Student: The target is a putative bacterial pterin-4-alpha-carbinolamine dehydratase: MNDLTQKRCVPCEGGVPPLAKPEVEKLLAQVPGWELDGKWITKEFQFKNFVEAMKYVNRAAAVAEEEGHHPDIHIHYNGVRFDIWTHAINGLSENDFILAAKIDALQGR

The starting nanobody is: QVQLVESGGGLVQAGGSLRLSCAASGSISSVFSAGWYRQAPGKQRELVAAITKEDYLYYADSVKGRFTLSRDNAKNTVYLQMNSLKPEDTAVYYCNVADRRNYWGQGTQVTVSS

Predicted structure:
């Protein structure tokens, strides 16, 4: 069980700075395979076919809706890329990593 | 294409030690992130330990102080030293390695008997 998967996303107010690089790296270690890409973290998943990709996307969407924090989802047949960032602060918050960890936890289920 | 070869699993008595290895072959960057996951029967896969490309380390609370992750970039190999093993550590252990794409090992069984 990942420490981040036990947390809940909280509303992020604008006017606070995004996480600094050392904090981002500490959190990235808890979501292996996610990469920093400018202002967001990103991870690509590959599935056997379109049906399996869409099942995973719908499960991820349910998690995002429950947390009140949502990824950008890019679907290319059986490949899915999630991009996660916090618009209110124009950068990364702990919420982005909480959501990433919960999406990762859907693998192996 | 990158292939991962996992080794070092097996049966050990409680209190014992095992060292898992995960060697990456093929076209992998000399700097990569890596992690070890485990999955016990009927349970969800959980992250055990990980290291970022910038050498930040993570350990699950259940293994802190007992497990040590290390990475040898020259050999493209990741290790998990598991000391003071408990029956609850019994699981299939999976290596994950990433440089832009994510690669997974087939898993290696670790069984800790009382």
């Amino acid at each position: 069980m990942n420490d981040l998967t036990q947390k809940r996303c909280v509303p992020c107010e604008g006017g606070v700075p995004p996480l600094a690089k050392p904090e981002v790296e500490k959190l990235l270690a808890q979501v292996p395979g996610w990469e920093l890409d400018g202002k967001w973290i990103t991870k690509e998943f590959q599935f056997k076919n379109f049906v399996e990709a869409m099942k995973y996307v719908n499960r991820a969407a349910a998690v995002a809706e429950e947390e009140g924090h949502h990824p950008d989802i890019h679907i290319h047949y059986n490949g899915v890329r999630f991009d996660i960032w916090t618009h209110a602060i124009n950068g990364l918050s702990e919420n982005d990593f909480i959501l990433a960890a919960k999406i990762d936890a859907l693998q192996g289920r | 294409q990158v292939q991962l070869v996992e080794s070092g699993g097996g049966l050990v008595q409680a209190g014992g030690s095992l060292r898992l290895s995960c060697a990456a072959s093929g076209s992998i960057s000399s700097v990569f992130s890596a992690g070890w996951y485990r999955q016990a029967p009927g349970k969800q896969r959980e992250l055990v330990a990980a290291i970022t490309k910038e050498d930040y380390l993570y350990y699950a609370d259940s293994v802190k102080g007992r497990f040590t992750l290390s990475r040898d970039n020259a050999k493209n190999t990741v290790y998990l030293q598991m000391n003071s093993l408990k029956p609850e550590d019994t699981a299939v252990y999976y290596c994950n390695v990433a440089d832009r794409r994510n690669y997974w090992g087939q898993g290696t069984q670790v069984t800790v008997s009382s």

Tutor: Every structure here, and the effect of every sequence change, comes from prediction rather than measurement.

Student: Numbering straight along each chain, what does Tyr58Leu do in the binder's CDR2?

Tutor: Tyr58 rests on Ala29 and Gln30 of a target helix. The replacement is expected to hurt. No reliable binding pose emerges, so it is only a guess that this design needs the broad ring to stay seated.

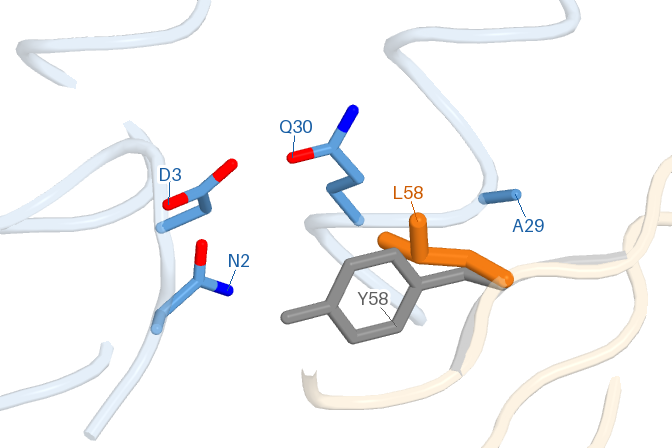
Tyr58Leu is overlaid on the template pose, with the old side chain gray, the new one orange, and target residues including Ala29 and Gln30 blue. Only one of the repeated predictions is pictured each time, with dashes for its possible hydrogen bonds; only those that persist from model to model count as bonds in the text.

Student: What about Thr52Tyr in CDR2 with Arg100Asn in CDR3?

Tutor: Thr52 hydrogen-bonds to target Glu25 and touches Leu28 and Ala29, while Arg100's backbone bonds to target Glu35. The calculation disfavors the pair and cannot place the mutant with confidence. Tyrosine may crowd the helix, but either change could be responsible.

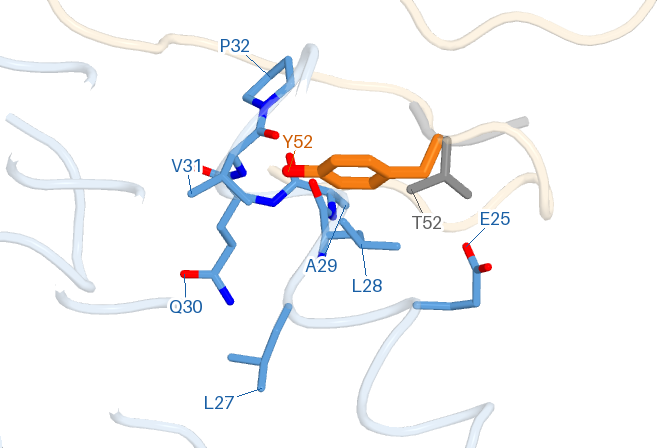
Thr52Tyr is overlaid on the template pose near target Glu25, Leu28 and Ala29.

Student: And Glu54Leu with Asp99Gln?

Tutor: In CDR2, Glu54 lies against target Glu25, acid beside acid, while Asp99 in CDR3 grazes target Glu35. Predicted binding is reduced. Shedding negative charge here sounds sensible, and there is no dependable pose to explain the loss.

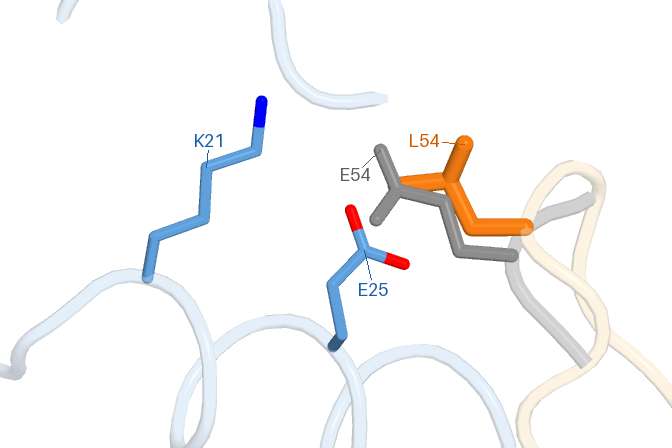
Glu54Leu is shown with target Lys21 and Glu25.

Student: How does Tyr58Lys with Asp99Asn fare?

Tutor: This exchanges the ring on target Ala29 and Gln30 for a flexible cation, and neutralizes the acid near target Glu35. It is computed to be unfavorable. The binding geometry is uncertain, and the two effects cannot be separated.

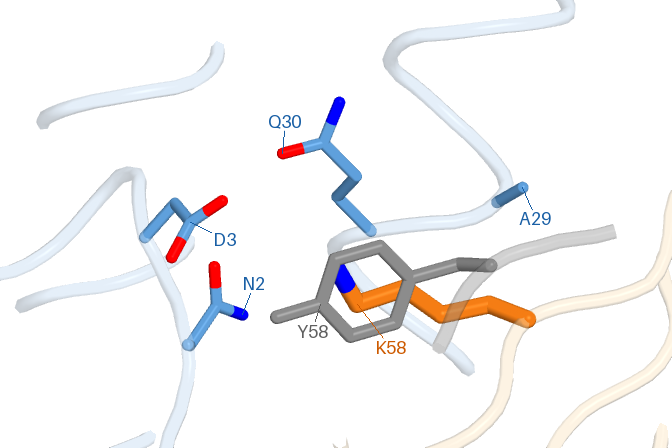
Tyr58Lys appears with target Asn2, Asp3, Ala29 and Gln30.

Student: What does Asn102Ser do in CDR3?

Tutor: Asn102 hydrogen-bonds to the backbone of target Gly33, in a loop, and touches Lys43. Predicted binding is essentially unchanged, so the starting design remains our template. Serine only brushes target Lys43 and Glu44, and binder Asp99 now sits near the like charge of Glu35. The asparagine's bond appears dispensable.

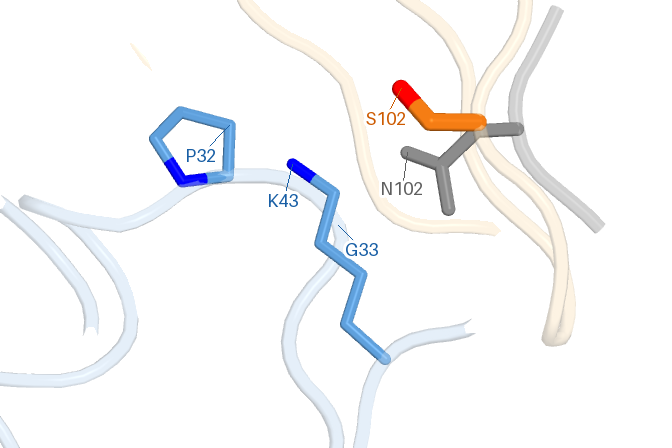
Asn102Ser is drawn beside target Pro32, Gly33 and Lys43.

Student: What about Thr52His by itself?

Tutor: It removes the hydroxyl bonded to target Glu25 and the compact shape against Leu28 and Ala29. This is predicted to be damaging, and no trustworthy pose results. Like the tyrosine mutant, it suggests that a ring fits poorly here.

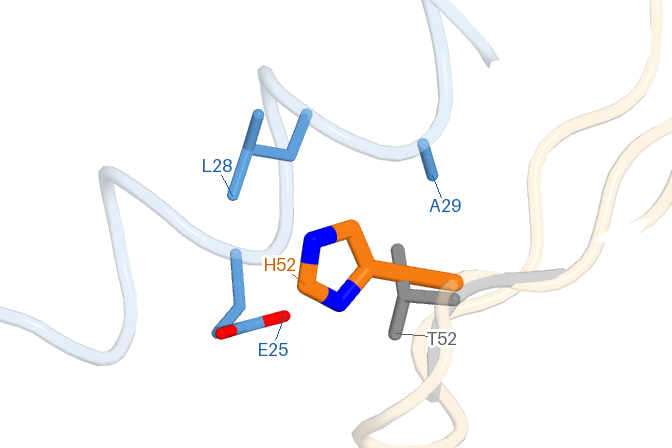
Thr52His is overlaid on the template pose beside target Glu25, Leu28 and Ala29.

Student: Suppose Ala98Gly accompanies Asn102Ser.

Tutor: Both original CDR3 residues contact target Gly33. The calculation favors this mutant, and it becomes the template. Gly98 only skims target Gly33 and Glu35, but Ser102 hydrogen-bonds to target Lys43, binder Arg101 bonds to Gln46, and binder Tyr56 reaches Lys26. Since serine alone is neutral, glycine seems to matter, by itself or in partnership, perhaps by letting CDR3 settle along the target strand.

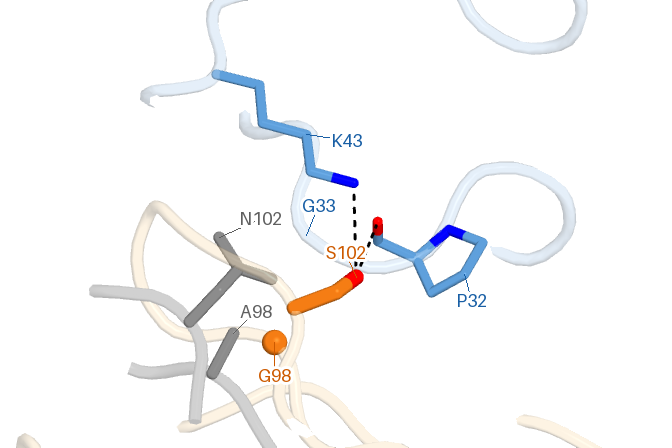
Ala98Gly and Asn102Ser are shown with target Pro32, Gly33 and Lys43.

Student: On that template, what does Asp99Tyr do?

Tutor: Asp99 is close to another negative charge, target Glu35. Replacing it is expected to hurt. Tyrosine makes scant contact with Glu35, and the contacts do not explain the loss. Aspartate might support the shape of CDR3.

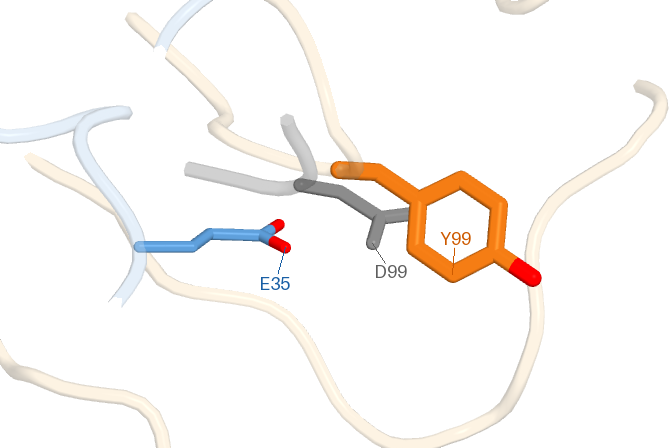
Asp99Tyr appears next to target Glu35.

Student: And Asn96Arg, at the base of CDR3?

Tutor: Asn96 has only glancing contact with target Pro32. Predicted binding is sharply reduced, with no credible pose. A long, charged side chain may be hard to accommodate beside that nonpolar proline.

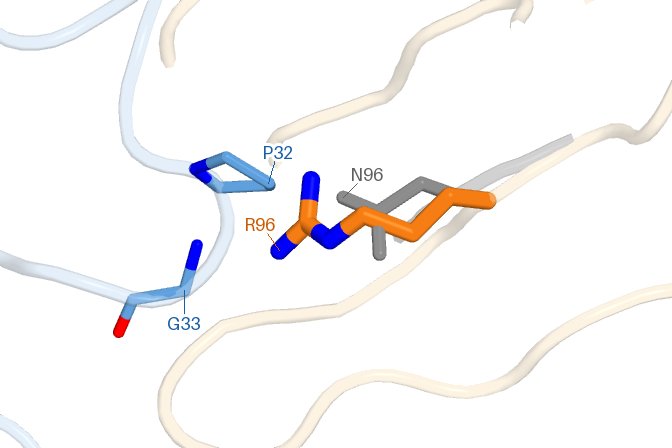
Asn96Arg is drawn with target Pro32 and Gly33.

Student: What happens with Arg100Val plus Arg101Tyr?

Tutor: In this template, Arg100's backbone hydrogen-bonds to target Glu35 and to the backbone of Glu44, while its side chain forms a salt bridge with Glu44. Arg101 lies along target Glu44 and Gln46, bonding to the latter. The pair is strongly disfavored by the calculation, and its placement is unresolved. Losing both cations probably suits these acidic strands poorly.

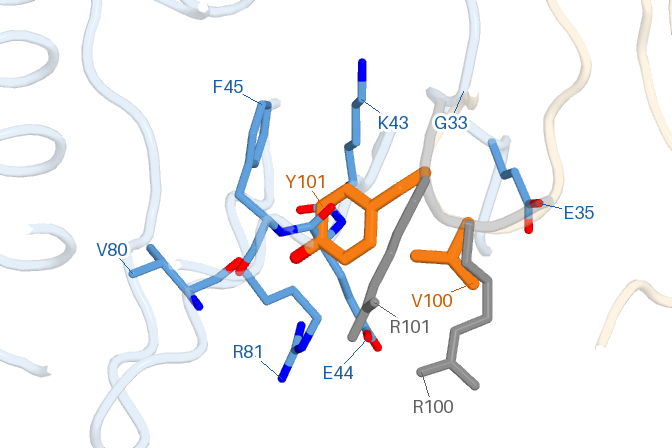
Arg100Val and Arg101Tyr are overlaid on the template pose near target Glu35, Lys43, Glu44 and Phe45.

Student: What does Arg101Leu do alone?

Tutor: Arginine offers target Glu44 and Gln46 both packing and a charged, hydrogen-bonding tip. Leucine is computed to be unfavorable. It touches target Glu44 and Phe45 but loses the Gln46 bond, suggesting that nonpolar contact cannot stand in for the tip.

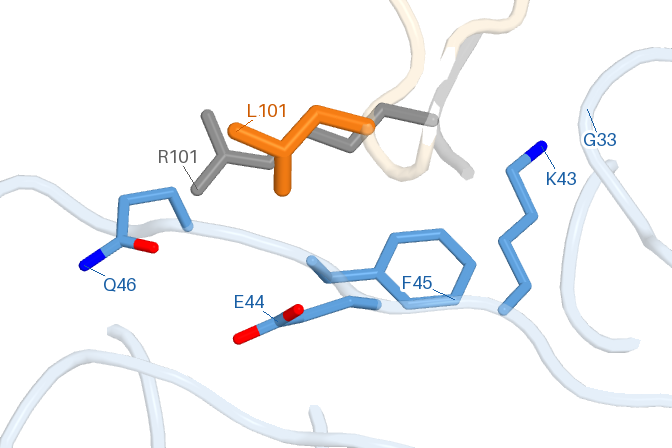
Arg101Leu is shown with target Glu44, Phe45 and Gln46.

Student: And Arg100Ile alone?

Tutor: This changes the residue with backbone bonds to target Glu35 and Glu44 and the salt bridge to Glu44. It is predicted to be very damaging, leaving no reliable pose. Isoleucine lacks the charge, and its branching near the main chain may also disturb the backbone pairing.

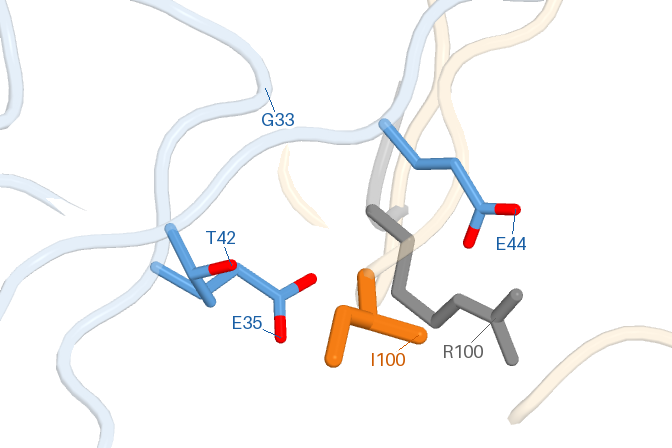
Arg100Ile appears among target Gly33, Glu35, Thr42 and Glu44.

Student: Back in CDR2, how does Glu54Ala fare?

Tutor: Glu54 presses against target Glu25, which is also negative. Predicted binding is greatly improved, and this mutant becomes the template. Alanine hardly reaches Glu25, and framework Trp104 gains contact with target Pro32. Relief of repulsion is the likely reason. Glu54Leu also removes the charge, but it is bulkier and comes with Asp99Gln on a different template, any of which could mask the benefit.

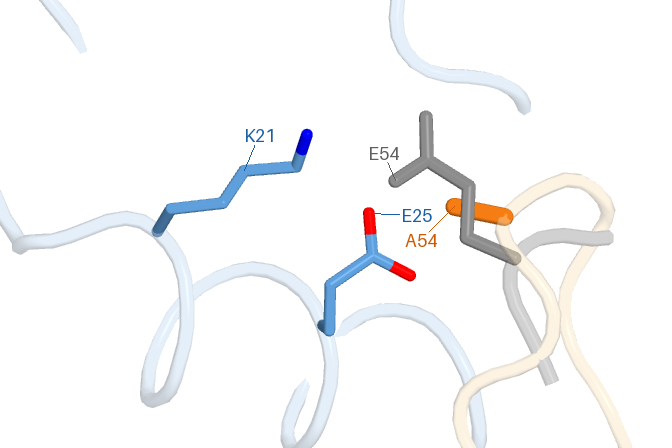
Glu54Ala is drawn beside target Lys21 and Glu25.

Student: What about nearby Tyr56Ser?

Tutor: Tyr56 lies over Glu25 and Lys26 on the target helix. Serine is expected to hurt badly. It hydrogen-bonds to Glu25, and binder Ser33 and Leu47 gain contacts with the target loop, but binder Ala50 leaves Ala29 and Trp104 leaves Pro32. The new bonds apparently cannot make up for the ring's broad surface.

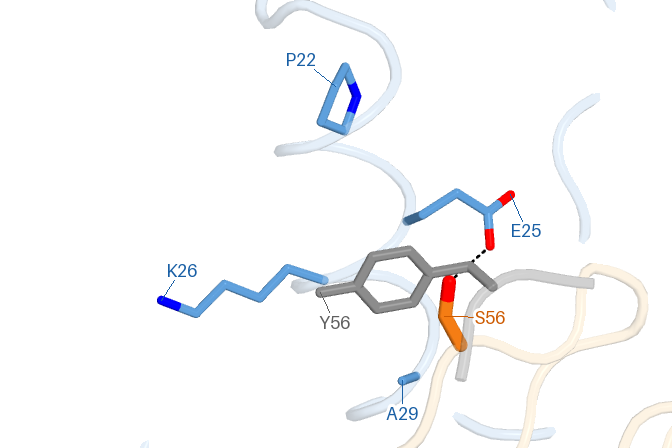
Tyr56Ser is shown with target Pro22, Glu25, Lys26 and Ala29.

Student: And Thr52Ala together with Tyr56Met?

Tutor: Thr52 supplies a hydrogen bond to target Glu25, and Tyr56 covers Glu25 and Lys26. The calculation strongly disfavors this mutant, and the pose shifts. Ala52 touches only target Ala29, while Met56 spans Glu25, Lys26 and Ala29. Hydrogen bonds form elsewhere, but the binder's Tyr37, Ala50 and Arg101 lose packing. The original pair may fix the binder's angle on the helix, though their shares are unclear.

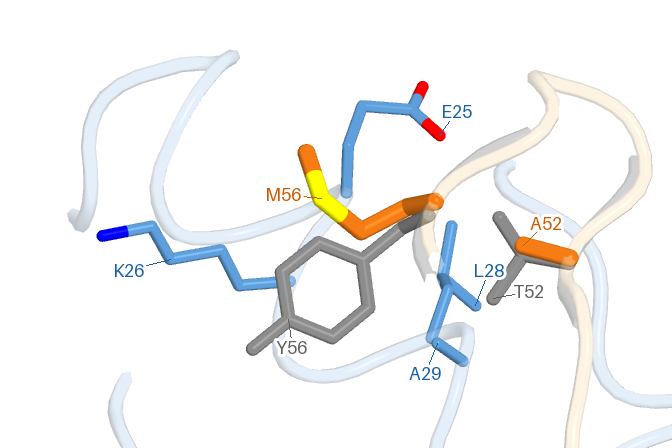
Thr52Ala and Tyr56Met appear near target Glu25, Lys26, Leu28 and Ala29, with the template overlaid on the mutant's pose.

Student: What does Tyr58Asn do?

Tutor: It puts a small amide where the ring meets target Ala29 and Gln30. This is computed to be unfavorable. Asn58 touches Ala29 and bonds to the backbone of target Glu25, and binder Tyr37 bonds to Ala29's backbone, but binder Thr52 loses Leu28 and Ala29, and Leu47 loses Gln30. Trading packing for polar bonds seems a poor bargain on this helix.

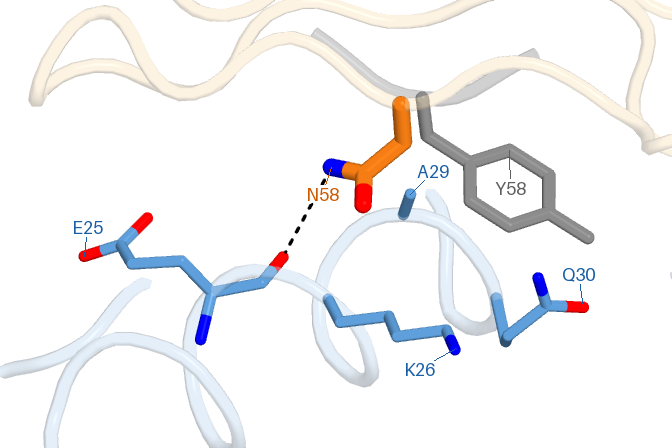
Tyr58Asn is drawn with target Glu25, Lys26, Ala29 and Gln30.

Student: How about Tyr58Leu with Arg101Trp?

Tutor: Tyr58 covers target Ala29 and Gln30, while Arg101 now has a salt bridge to target Glu44 as well as its Gln46 bond. Predicted binding is greatly reduced, and no convincing pose is found. Losing arginine's polar contacts is a plausible cause, but this mutant alone cannot show that.

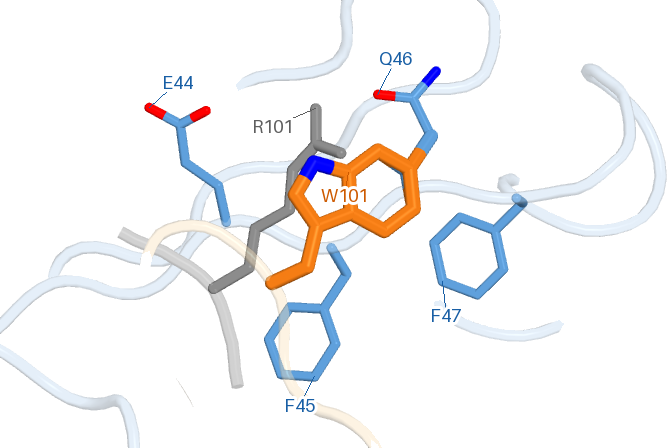
Arg101Trp appears beside target Glu44, Phe45, Gln46 and Phe47.

Student: And Asn96Phe?

Tutor: Asn96 sits just within reach of target Pro32 and Gly33. Phenylalanine is predicted to be tolerated, without clear gain, so the template stays. The ring rests on Pro32 and binder Ser102 regains its bond to Lys43, while binder Thr52 loses Leu28. These may cancel out. Arginine's trouble here probably involves charge more than size.

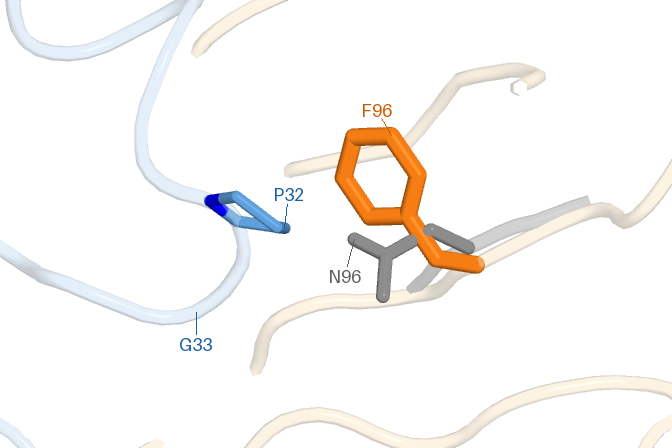
Asn96Phe is shown with target Pro32 and Gly33.

Student: What does Tyr58Leu do alone on the current template?

Tutor: The tyrosine still rests on target Ala29 and Gln30. Here leucine is predicted to be advantageous, and it is kept. It holds both contacts and adds target Met1, although binder Leu47 loses Gln30. The same replacement is disfavored in the starting design, so context matters: perhaps the intervening changes anchor the binder well enough for leucine to fit. This also points to Arg101Trp as the liability in their double mutant.

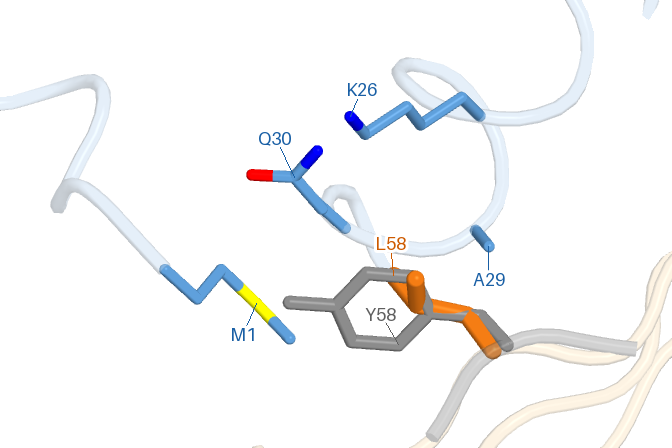
Tyr58Leu is drawn with target Met1, Lys26, Ala29 and Gln30.

Student: Which design comes out best overall?

Tutor: The one carrying Glu54Ala, Tyr58Leu, Ala98Gly and Asn102Ser, with a confidently modelled interface and predicted binding far better than at the start: QVQLVESGGGLVQAGGSLRLSCAASGSISSVFSAGWYRQAPGKQRELVAAITKADYLLYADSVKGRFTLSRDNAKNTVYLQMNSLKPEDTAVYYCNVGDRRSYWGQGTQVTVSS

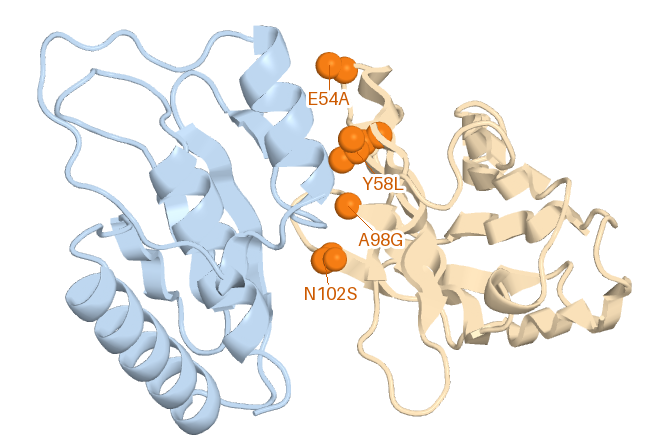
The whole final complex has the target pale blue, the binder pale orange, and side chains that differ from the start as orange spheres.

Student: So what does this target want from a binder?

Tutor: Along the target helix, the predictions favor close packing from CDR2: a compact threonine at 52 bonding to Glu25, a broad tyrosine at 56 over Glu25 and Lys26, and a hydrophobic side chain at 58 on Ala29 and Gln30, with leucine preferred only in the later template. Position 54 does best small and uncharged.

Along the target strands, they favor arginines at binder positions 100 and 101, facing Glu35, Glu44 and Gln46, with Gly98 and Ser102 together in the same loop. Binder Lys53 also pairs with target Glu35, and framework Tyr37 and Trp104 rest on target Pro32, though no mutant tests those positions.

The predictions argue against a ring at 52, an acid at 54, small polar residues at 56 or 58, arginine at 96, and hydrophobic substitutes at 100 or 101. They also favor keeping Asp99 despite its acidic neighbor, so an apparent charge conflict is not always worth removing.